# Reading a minibinder interface, round by round

The surface this binder covers is formed by helices and their adjoining loops on a bacterial DUF86 domain-containing protein, and it mixes hydrophobic side chains with charged ones. The binder is a helical miniprotein of 63 residues. All structures and binding effects described here come from computation, not measurement.

Target sequence: MSGAKNFVMLMRLHCEKVVSKVHGKTYADWVQDENLRDAVCMRLLSLAESIKKYLDVCPTLVETYPDIPWSEIVRFRDKVAHHCAGIDFDLVWQIVETDIPPLSRVIDELLTRENHSL

Starting binder: MREEHRRLAERLAERSAEGKLFYFVAFIRLTDLDVSDDERREIIRYYLERVREFKAARRAAAQ

The predicted pose of the binder on its target:
Amino acid sequence: MSGAKNFVMLMRLHCEKVVSKVHGKTYADWVQDENLRDAVCMRLLSLAESIKKYLDVCPTLVETYPDIPWSEIVRFRDKVAHHCAGIDFDLVWQIVETDIPPLSRVIDELLTRENHSL
Amino acid sequence: MREEHRRLAERLAERSAEGKLFYFVAFIRLTDLDVSDDERREIIRYYLERVREFKAARRAAAQ
């Protein structure tokens, strides 16, 4: 199994964990549950790390899926680490609700490509 | 809030409301600003409010 495929499998895992953690949750739940917000944020950081590692070995990802903001997702990790007190969790909620689904679909496609490229 | 930041937040919000900009991108652009944490929170809140307003305007225009 190539290291590149391992990173895609981690990307998918982290997306699945984000979706699972917010499944059935409302915005009101999100506002009131600090543990949920922290757990989701940690999964987004792990997702960004997996993407970074994949890009290190497969930089053509950007050209294949130019509509996904790969560099901004990778930089999310650095910004969270440097601005923890300033994180707007309403914006994170929008990321989870709106950005994660299309990203997850692209990651599924990417994993299919990696299986064929063994 | 400085006028340059207001204009940036509005441009980003319009694109987000159109489905043309990931919120990840807005997050990075707004946290890249060299401002205090309080000012950054104000700008992000403004951005989110404008997104809601642009979406509402788009729904009204589509009817």
């Amino acid at each position: 199994m190539s290291g590149a495929k391992n990173f895609v499998m981690l990307m998918r895992l982290h997306c699945e964990k984000v979706v699972s953690k917010v499944h059935g949750k409302t915005y009101a739940d999100w506002v009131q549950d600090e543990n949920l917000r922290d757990a989701v944020c940690m999964r987004l950081l792990s997702l960004a790390e997996s993407i970074k590692k994949y890009l290190d070995v497969c930089p053509t990802l950007v050209e294949t899926y130019p509509d996904i903001p790969w560099s901004e997702i990778v930089r999310f990790r650095d910004k969270v680490a440097h601005h923890c007190a300033g994180i707007d969790f309403d914006l994170v909620w929008q990321i989870v609700e709106t950005d994660i689904p299309p990203l997850s679909r692209v990651i599924d496609e990417l994993l299919t490509r990696e299986n064929h490229s063994l | 809030m400085r006028e340059e930041h207001r204009r940036l937040a509005e441009r980003l919000a319009e694109r987000s409301a159109e489905g043309k900009l990931f919120y990840f991108v807005a997050f990075i652009r707004l946290t890249d600003l060299d401002v205090s944490d309080d000012e950054r929170r104000e700008i992000i809140r403004y951005y989110l409010e404008r997104v809601r307003e642009f979406k509402a305007a788009r729904r009204a225009a589509a009817q």

Each round makes one or more replacements in the running best, initially the starting binder, and is compared with it.

## Round 1

What follows from replacing binder Asp32 with Tyr, Arg41 with Gln and Leu48 with Arg?

The trio is predicted to impair binding severely and is dropped. Asp32, in helix 2, forms salt bridges with target Arg75 and Lys79, whereas neutral Tyr only rests against Lys79. In helix 3, Arg48 gains a salt bridge to target Asp90 but gives up leucine's contact with Leu91. Position 41 has no steady partner either way. Either loss could be responsible.

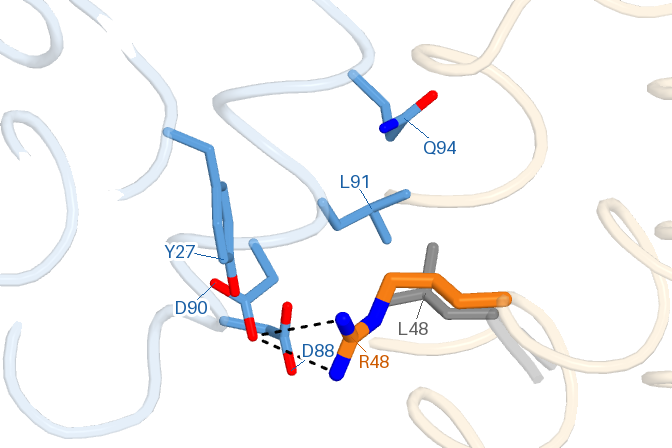
Leu48 to Arg near target Asp90 and Leu91, with the old side chain gray, the new one orange and target residues blue. The close-ups each come from a single predicted structure, whose polar contacts are dashed; the description keeps to bonds found in a majority of the models.

## Round 2

How does Thr31 to Phe, in binder helix 2, fare?

It is predicted to be tolerated, leaving the running best unchanged. Thr31 only grazes target Lys79 and His83. The ring lies against Lys79, while binder Ile44 loses touch with target Asp88. Extra bulk here seems to buy little.

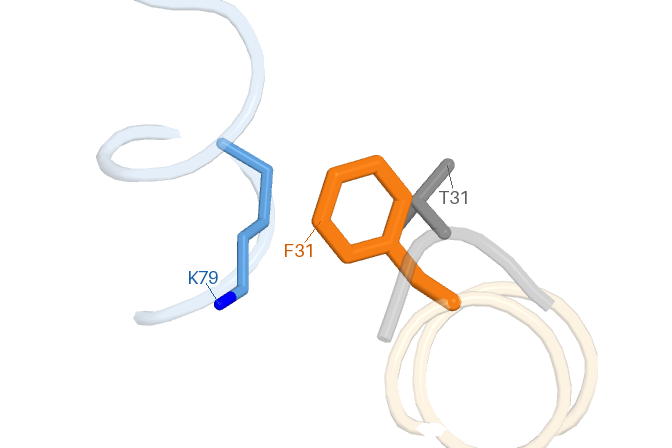
Thr31 to Phe beside target Lys79.

## Round 3

What is the effect of Glu10 to Asp, Phe24 to Val and Ile28 to Val in the binder?

Together they are predicted to be tolerated, but are not kept. Position 10, in helix 1, has no stable target contact. In helix 2, Val24 still meets hydrophobic target Ile73, Phe76 and Ile95 and keeps the backbone hydrogen bond to Asp99, though it stops packing against that residue. Val28 adds target Lys79 to Glu72 and Arg75. Smaller hydrophobic side chains apparently suffice.

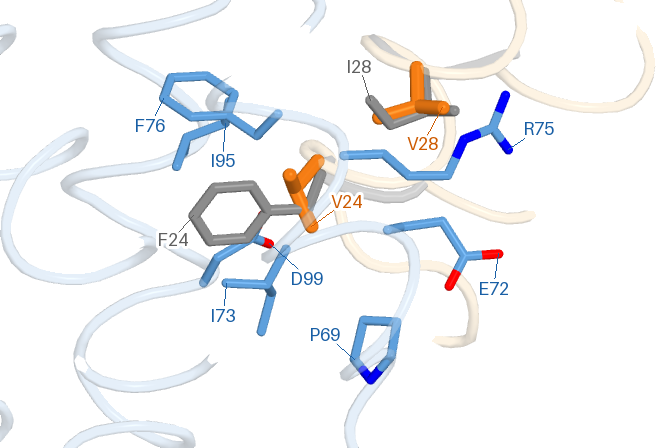
Phe24 to Val and Ile28 to Val among target Glu72, Ile73, Arg75, Phe76 and Ile95.

## Round 4

What happens with Tyr47 to His, in binder helix 3?

This replacement is predicted to be tolerated, and the running best stands. Both rings merely brush target Leu91, so there is probably little to lose by exchanging them.

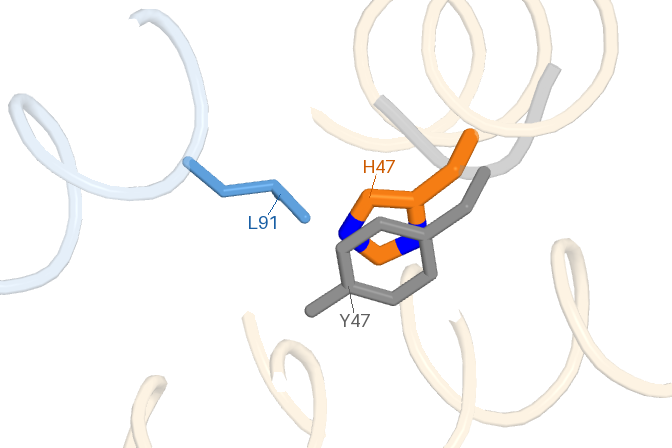
Tyr47 to His near target Leu91.

## Round 5

How does the binder respond to Phe24 to Ser?

Ser24 is predicted to be highly damaging and is discarded. It adds a hydrogen bond to target Asp99 but no longer reaches Ile73, and binder Phe22 and Tyr23 lose packing with target Pro102 and Asp99, respectively. Since valine is accommodated in round 3, the likely problem is a tiny polar group leaving a hydrophobic patch poorly covered.

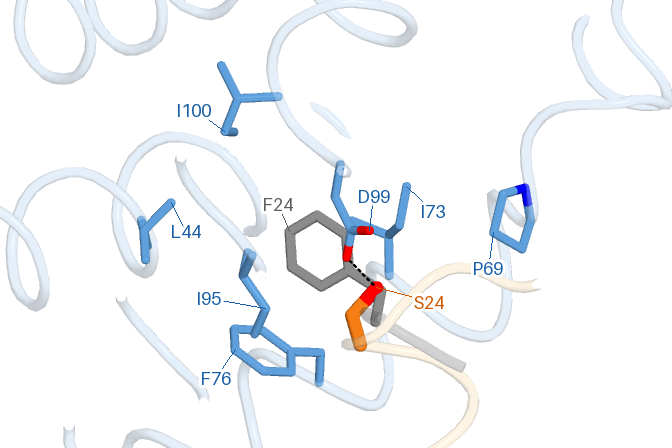
Phe24 to Ser with target Ile73, Phe76, Ile95 and Asp99.

## Round 6

What comes of binder Phe22 to Trp, Phe27 to Leu and Ile28 to Val?

The combination is predicted to improve binding, and all three enter the running best. In the loop before helix 2, Trp22 keeps phenylalanine's contacts with target Ile68, Pro69, Asp99 and Pro102. It also hydrogen-bonds to the backbone of Asp67, which its ring NH makes possible. Leu27 retains target Phe76 and Leu91 while releasing Lys79 and Val80. Val28 picks up target Lys79, and binder Phe24 now reaches target Ile100. The new hydrogen bond is a plausible contributor, but no replacement can be credited individually.

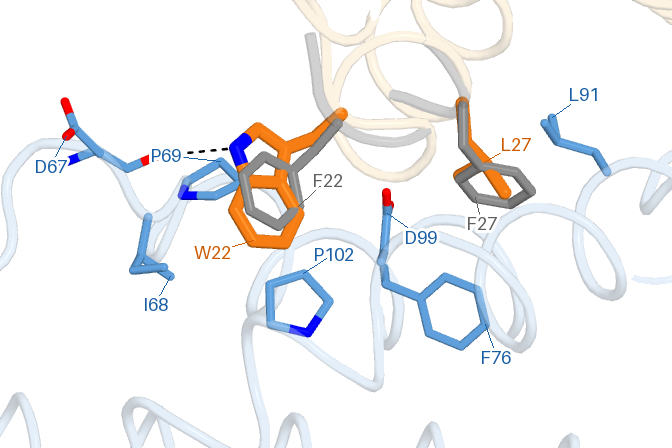
Phe22 to Trp and Phe27 to Leu with target Asp67, Pro69, Phe76, Leu91 and Pro102.

## Round 7

What does Phe24 to Tyr do for the binder?

The predicted result is a tolerated change, which is not adopted. Tyr24 loses target Ile100 but holds Ile73, Phe76, Ile95 and Asp99. The ring presumably preserves enough hydrophobic cover, while its hydroxyl finds no partner.

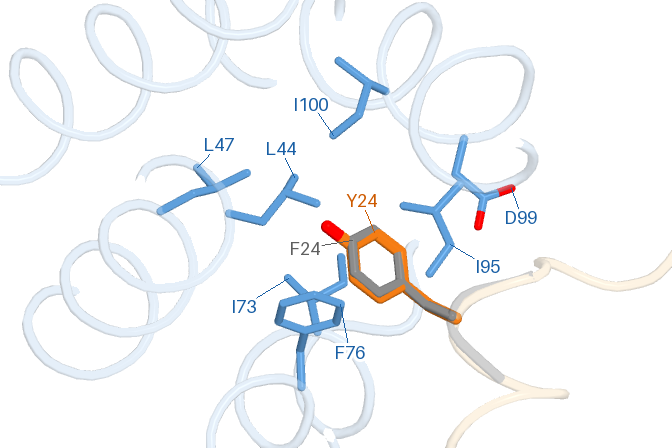
Phe24 to Tyr among target Ile73, Phe76, Ile95 and Ile100.

## Round 8

Where do binder Phe24 to Lys, Ile44 to Tyr and Leu48 to Met lead?

They are predicted to impair binding greatly and are rejected. The complex cannot be modelled with confidence, so the new contacts are unknown. Burying a charge among target Ile73, Phe76 and Ile95 would be costly, making Lys24 a suspect. The other two replacements alter residues that lie against target Leu91 and may share the blame.

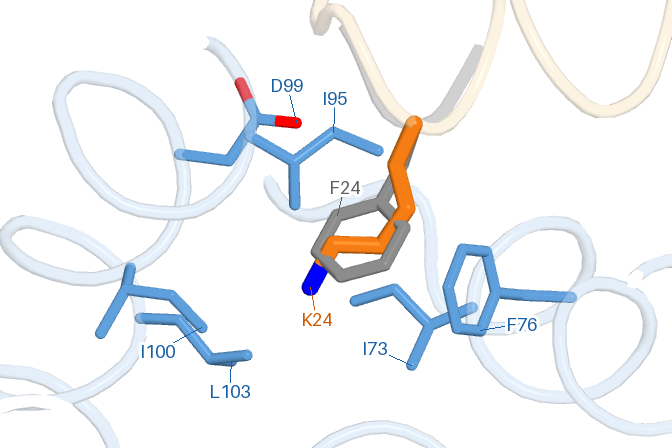
Phe24 to Lys with target Ile73, Phe76, Ile95 and Ile100.

## Round 9

How do Val28 to Pro, Thr31 to Ile and Leu48 to Ala affect the binder?

This set is predicted to be very damaging, so the running best stays. Pro28 keeps target Arg75 but trades Glu72 and Lys79 for Phe76. Ile31 touches target Lys79 as threonine does, and the short Ala48 keeps Leu91 but loses Asp90. Binder Trp22 also loses its hydrogen bond. Proline lacks the backbone NH that helices rely on and may distort helix 2, though its effect is not isolated.

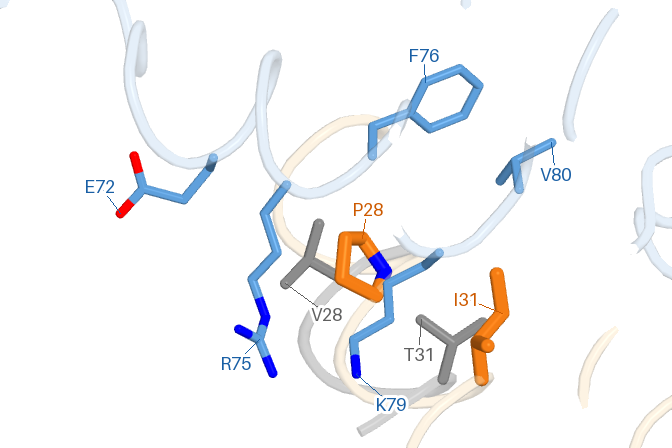
Val28 to Pro and Thr31 to Ile near target Glu72, Arg75, Phe76 and Lys79.

## Round 10

What results from binder Phe24 to Leu, Val25 to Ile and Arg40 to Lys?

All three together are predicted to be tolerated, and none is carried forward. Leu24 covers much the same patch, gaining target Glu72 and losing Ile100. Ile25 inherits valine's contacts with target Pro69 and Glu72, and position 40 still only skims His83. Each replacement preserves hydrophobicity or charge, which may explain the even result.

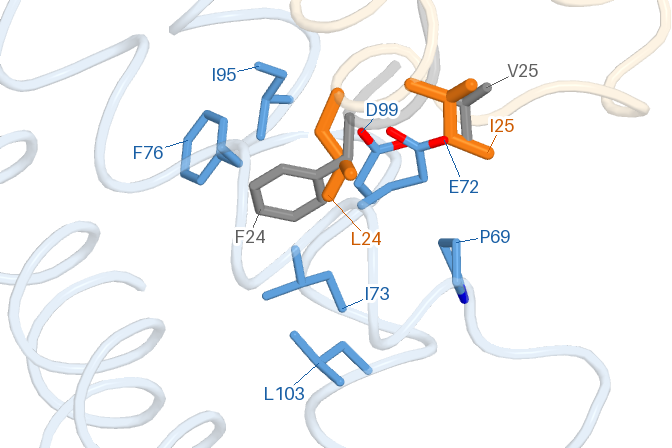
Phe24 to Leu and Val25 to Ile with target Pro69, Glu72, Ile73, Phe76 and Ile95.

## Round 11

What is the outcome of Val28 to Phe in the binder?

Phe28 is predicted to impair binding and is set aside. It meets the same target residues as valine, Glu72, Arg75 and Lys79, so the contacts do not explain the decline. A large ring may simply fit less comfortably among these long, charged side chains.

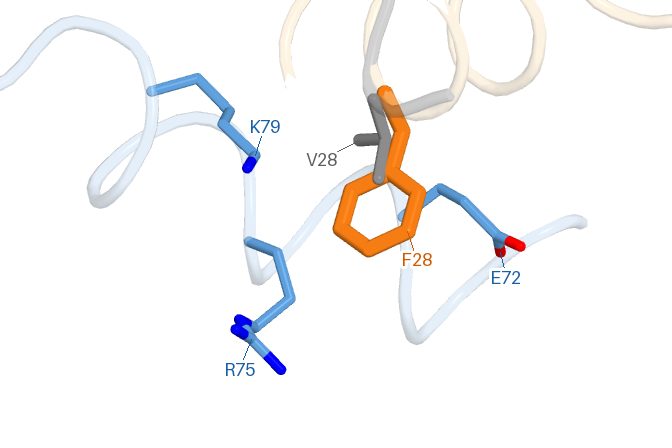
Val28 to Phe beside target Glu72, Arg75 and Lys79.

## Round 12

How does the binder do with Tyr23 to Leu, Val25 to Asn and Arg40 to Gln?

A large impairment of binding is predicted, and the replacements are dropped. At the start of helix 2, Leu23 loses tyrosine's hydrogen bond to target Gln94 and its packing with Leu91 and Asp99. Asn25 exchanges packing against target Pro69 and Glu72 for a hydrogen bond to Glu72. Gln40 has no lasting contact, and binder Asp32 loses its salt bridge to target Lys79. Reduced hydrophobic cover is a reasonable explanation.

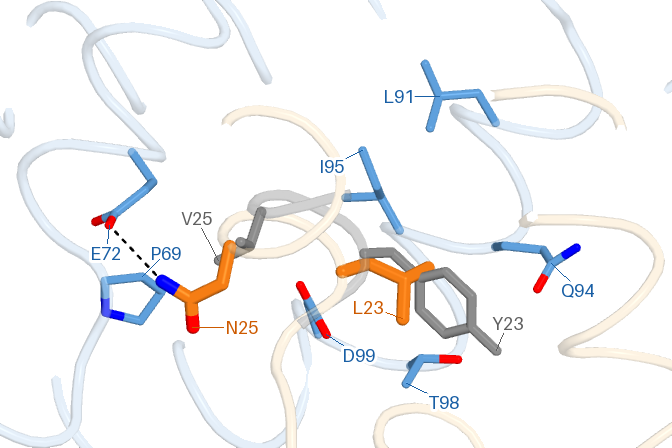
Tyr23 to Leu and Val25 to Asn with target Pro69, Glu72, Leu91, Gln94 and Asp99.

## Round 13

What do binder Phe24 to Leu, Ile44 to Phe and Tyr47 to Leu bring?

The group is predicted to be strongly damaging and is not kept. Leu24 holds target Ile73, Phe76 and Ile95, though it stops packing against Asp99 and Ile100. Hydrogen bonds from binder Trp22 and Tyr23 to target Asp67 and Gln94 disappear. Round 10 accommodates both Leu24 and the loss of those bonds, so suspicion falls on helix 3. Yet Phe44 still meets target Asp88 and Leu91, and Leu47 still grazes Leu91, leaving the cause unclear.

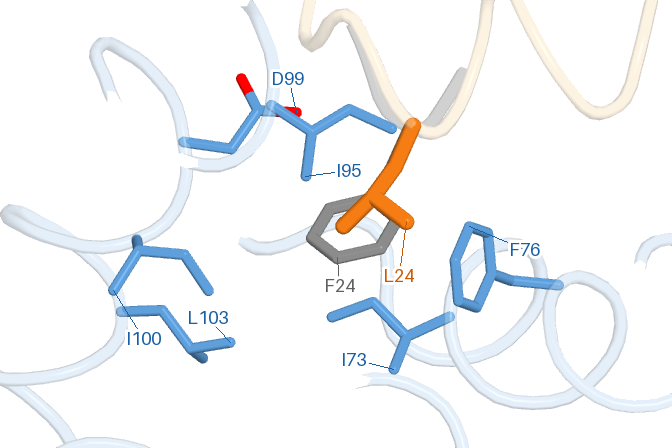
Phe24 to Leu among target Ile73, Phe76, Ile95 and Ile100.

## Round 14

What happens when binder Tyr23 becomes Leu, Arg41 becomes His and Tyr47 becomes Leu?

These replacements are predicted to impair binding, and the running best holds. Leu23 again lacks the hydrogen bond to target Gln94 and the packing against Asp99. His41 gains a hydrogen bond to target Asp88, where arginine only brushes Ala85, and Leu47 stays at the margin of Leu91. Leu23 and Leu47 each appear in another unfavorable set, but neither is tested alone.

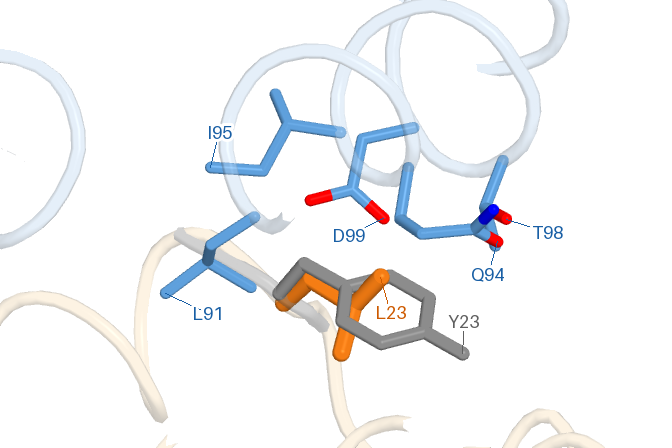
Tyr23 to Leu with target Leu91, Gln94, Ile95, Thr98 and Asp99.

## Round 15

What follows from Leu27 to Pro, in binder helix 2?

Pro27 is predicted to be severely damaging and is discarded. It keeps target Leu91 but loses Phe76, while binder Trp22 and Tyr23 lose their hydrogen bonds to target Asp67 and Gln94. Proline probably both shortens the hydrophobic reach and strains the helix that presents these side chains.

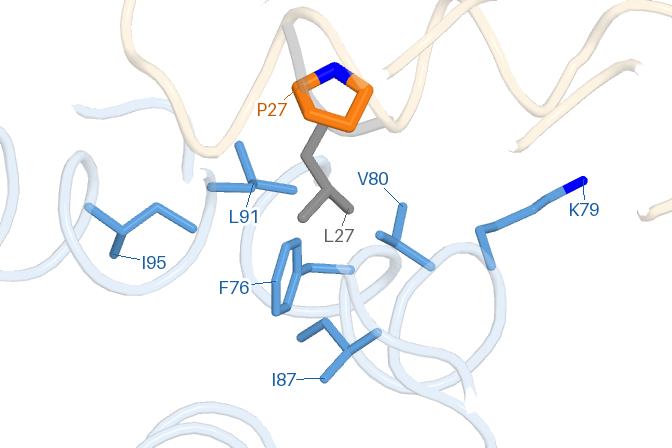
Leu27 to Pro near target Phe76 and Leu91.

## Round 16

How does Ile44 to Gln, in binder helix 3, fare?

Gln44 is predicted to be advantageous and joins the running best. It keeps isoleucine's packing against target Asp88 and Leu91, adds Ile87, and hydrogen-bonds to the backbone of Gly86 and Asp88. The target loop offers backbone polar groups that an amide can satisfy and a hydrocarbon cannot, which likely explains the gain. Binder Asp37 also reaches target Ala85, although Tyr23 loses its hydrogen bond to target Gln94.

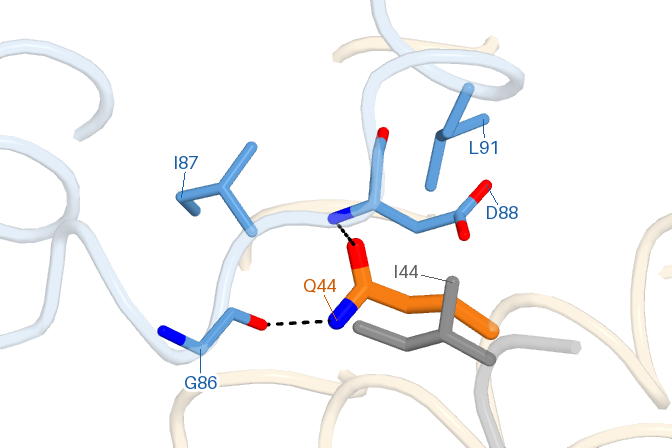
Ile44 to Gln with target Gly86, Ile87, Asp88 and Leu91.

## The resulting design

The overall best comes from round 16 and carries Trp22, Leu27, Val28 and Gln44. Its interface is modelled with confidence, and it is predicted to bind far better than the starting binder.

Final binder: MREEHRRLAERLAERSAEGKLWYFVALVRLTDLDVSDDERREIQRYYLERVREFKAARRAAAQ

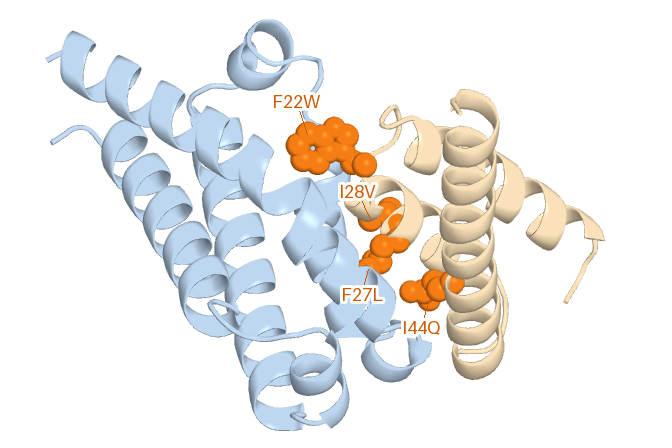
The whole final complex, with the target pale blue, the binder pale orange and side chains that differ from the start as orange spheres.

## What this target wants

The predictions favor a hydrophobic core at binder positions 22 to 28. Position 24 needs nonpolar bulk against target Ile73, Phe76 and Ile95: Phe and Tyr serve, as do Leu and Val in some combinations. Trp22 covers target Pro69 and Pro102, Tyr23 lies along Gln94 to Asp99, and Leu27 spans Phe76 and Leu91. Val or Ile suits positions 25 and 28.

Around that core, the predictions favor Gln44 against the target's loop backbone. Asp32, facing target Arg75 and Lys79, and Leu48, on target Leu91, look worth keeping, though both are only replaced in groups.

The clearest things to avoid are Ser24, Pro27 and Phe28. Lys24, Pro28, Leu23, Asn25, Leu47 and aromatic rings at 44 are suspect on evidence from combinations alone. An added hydrogen bond appears most useful when the existing packing survives with it.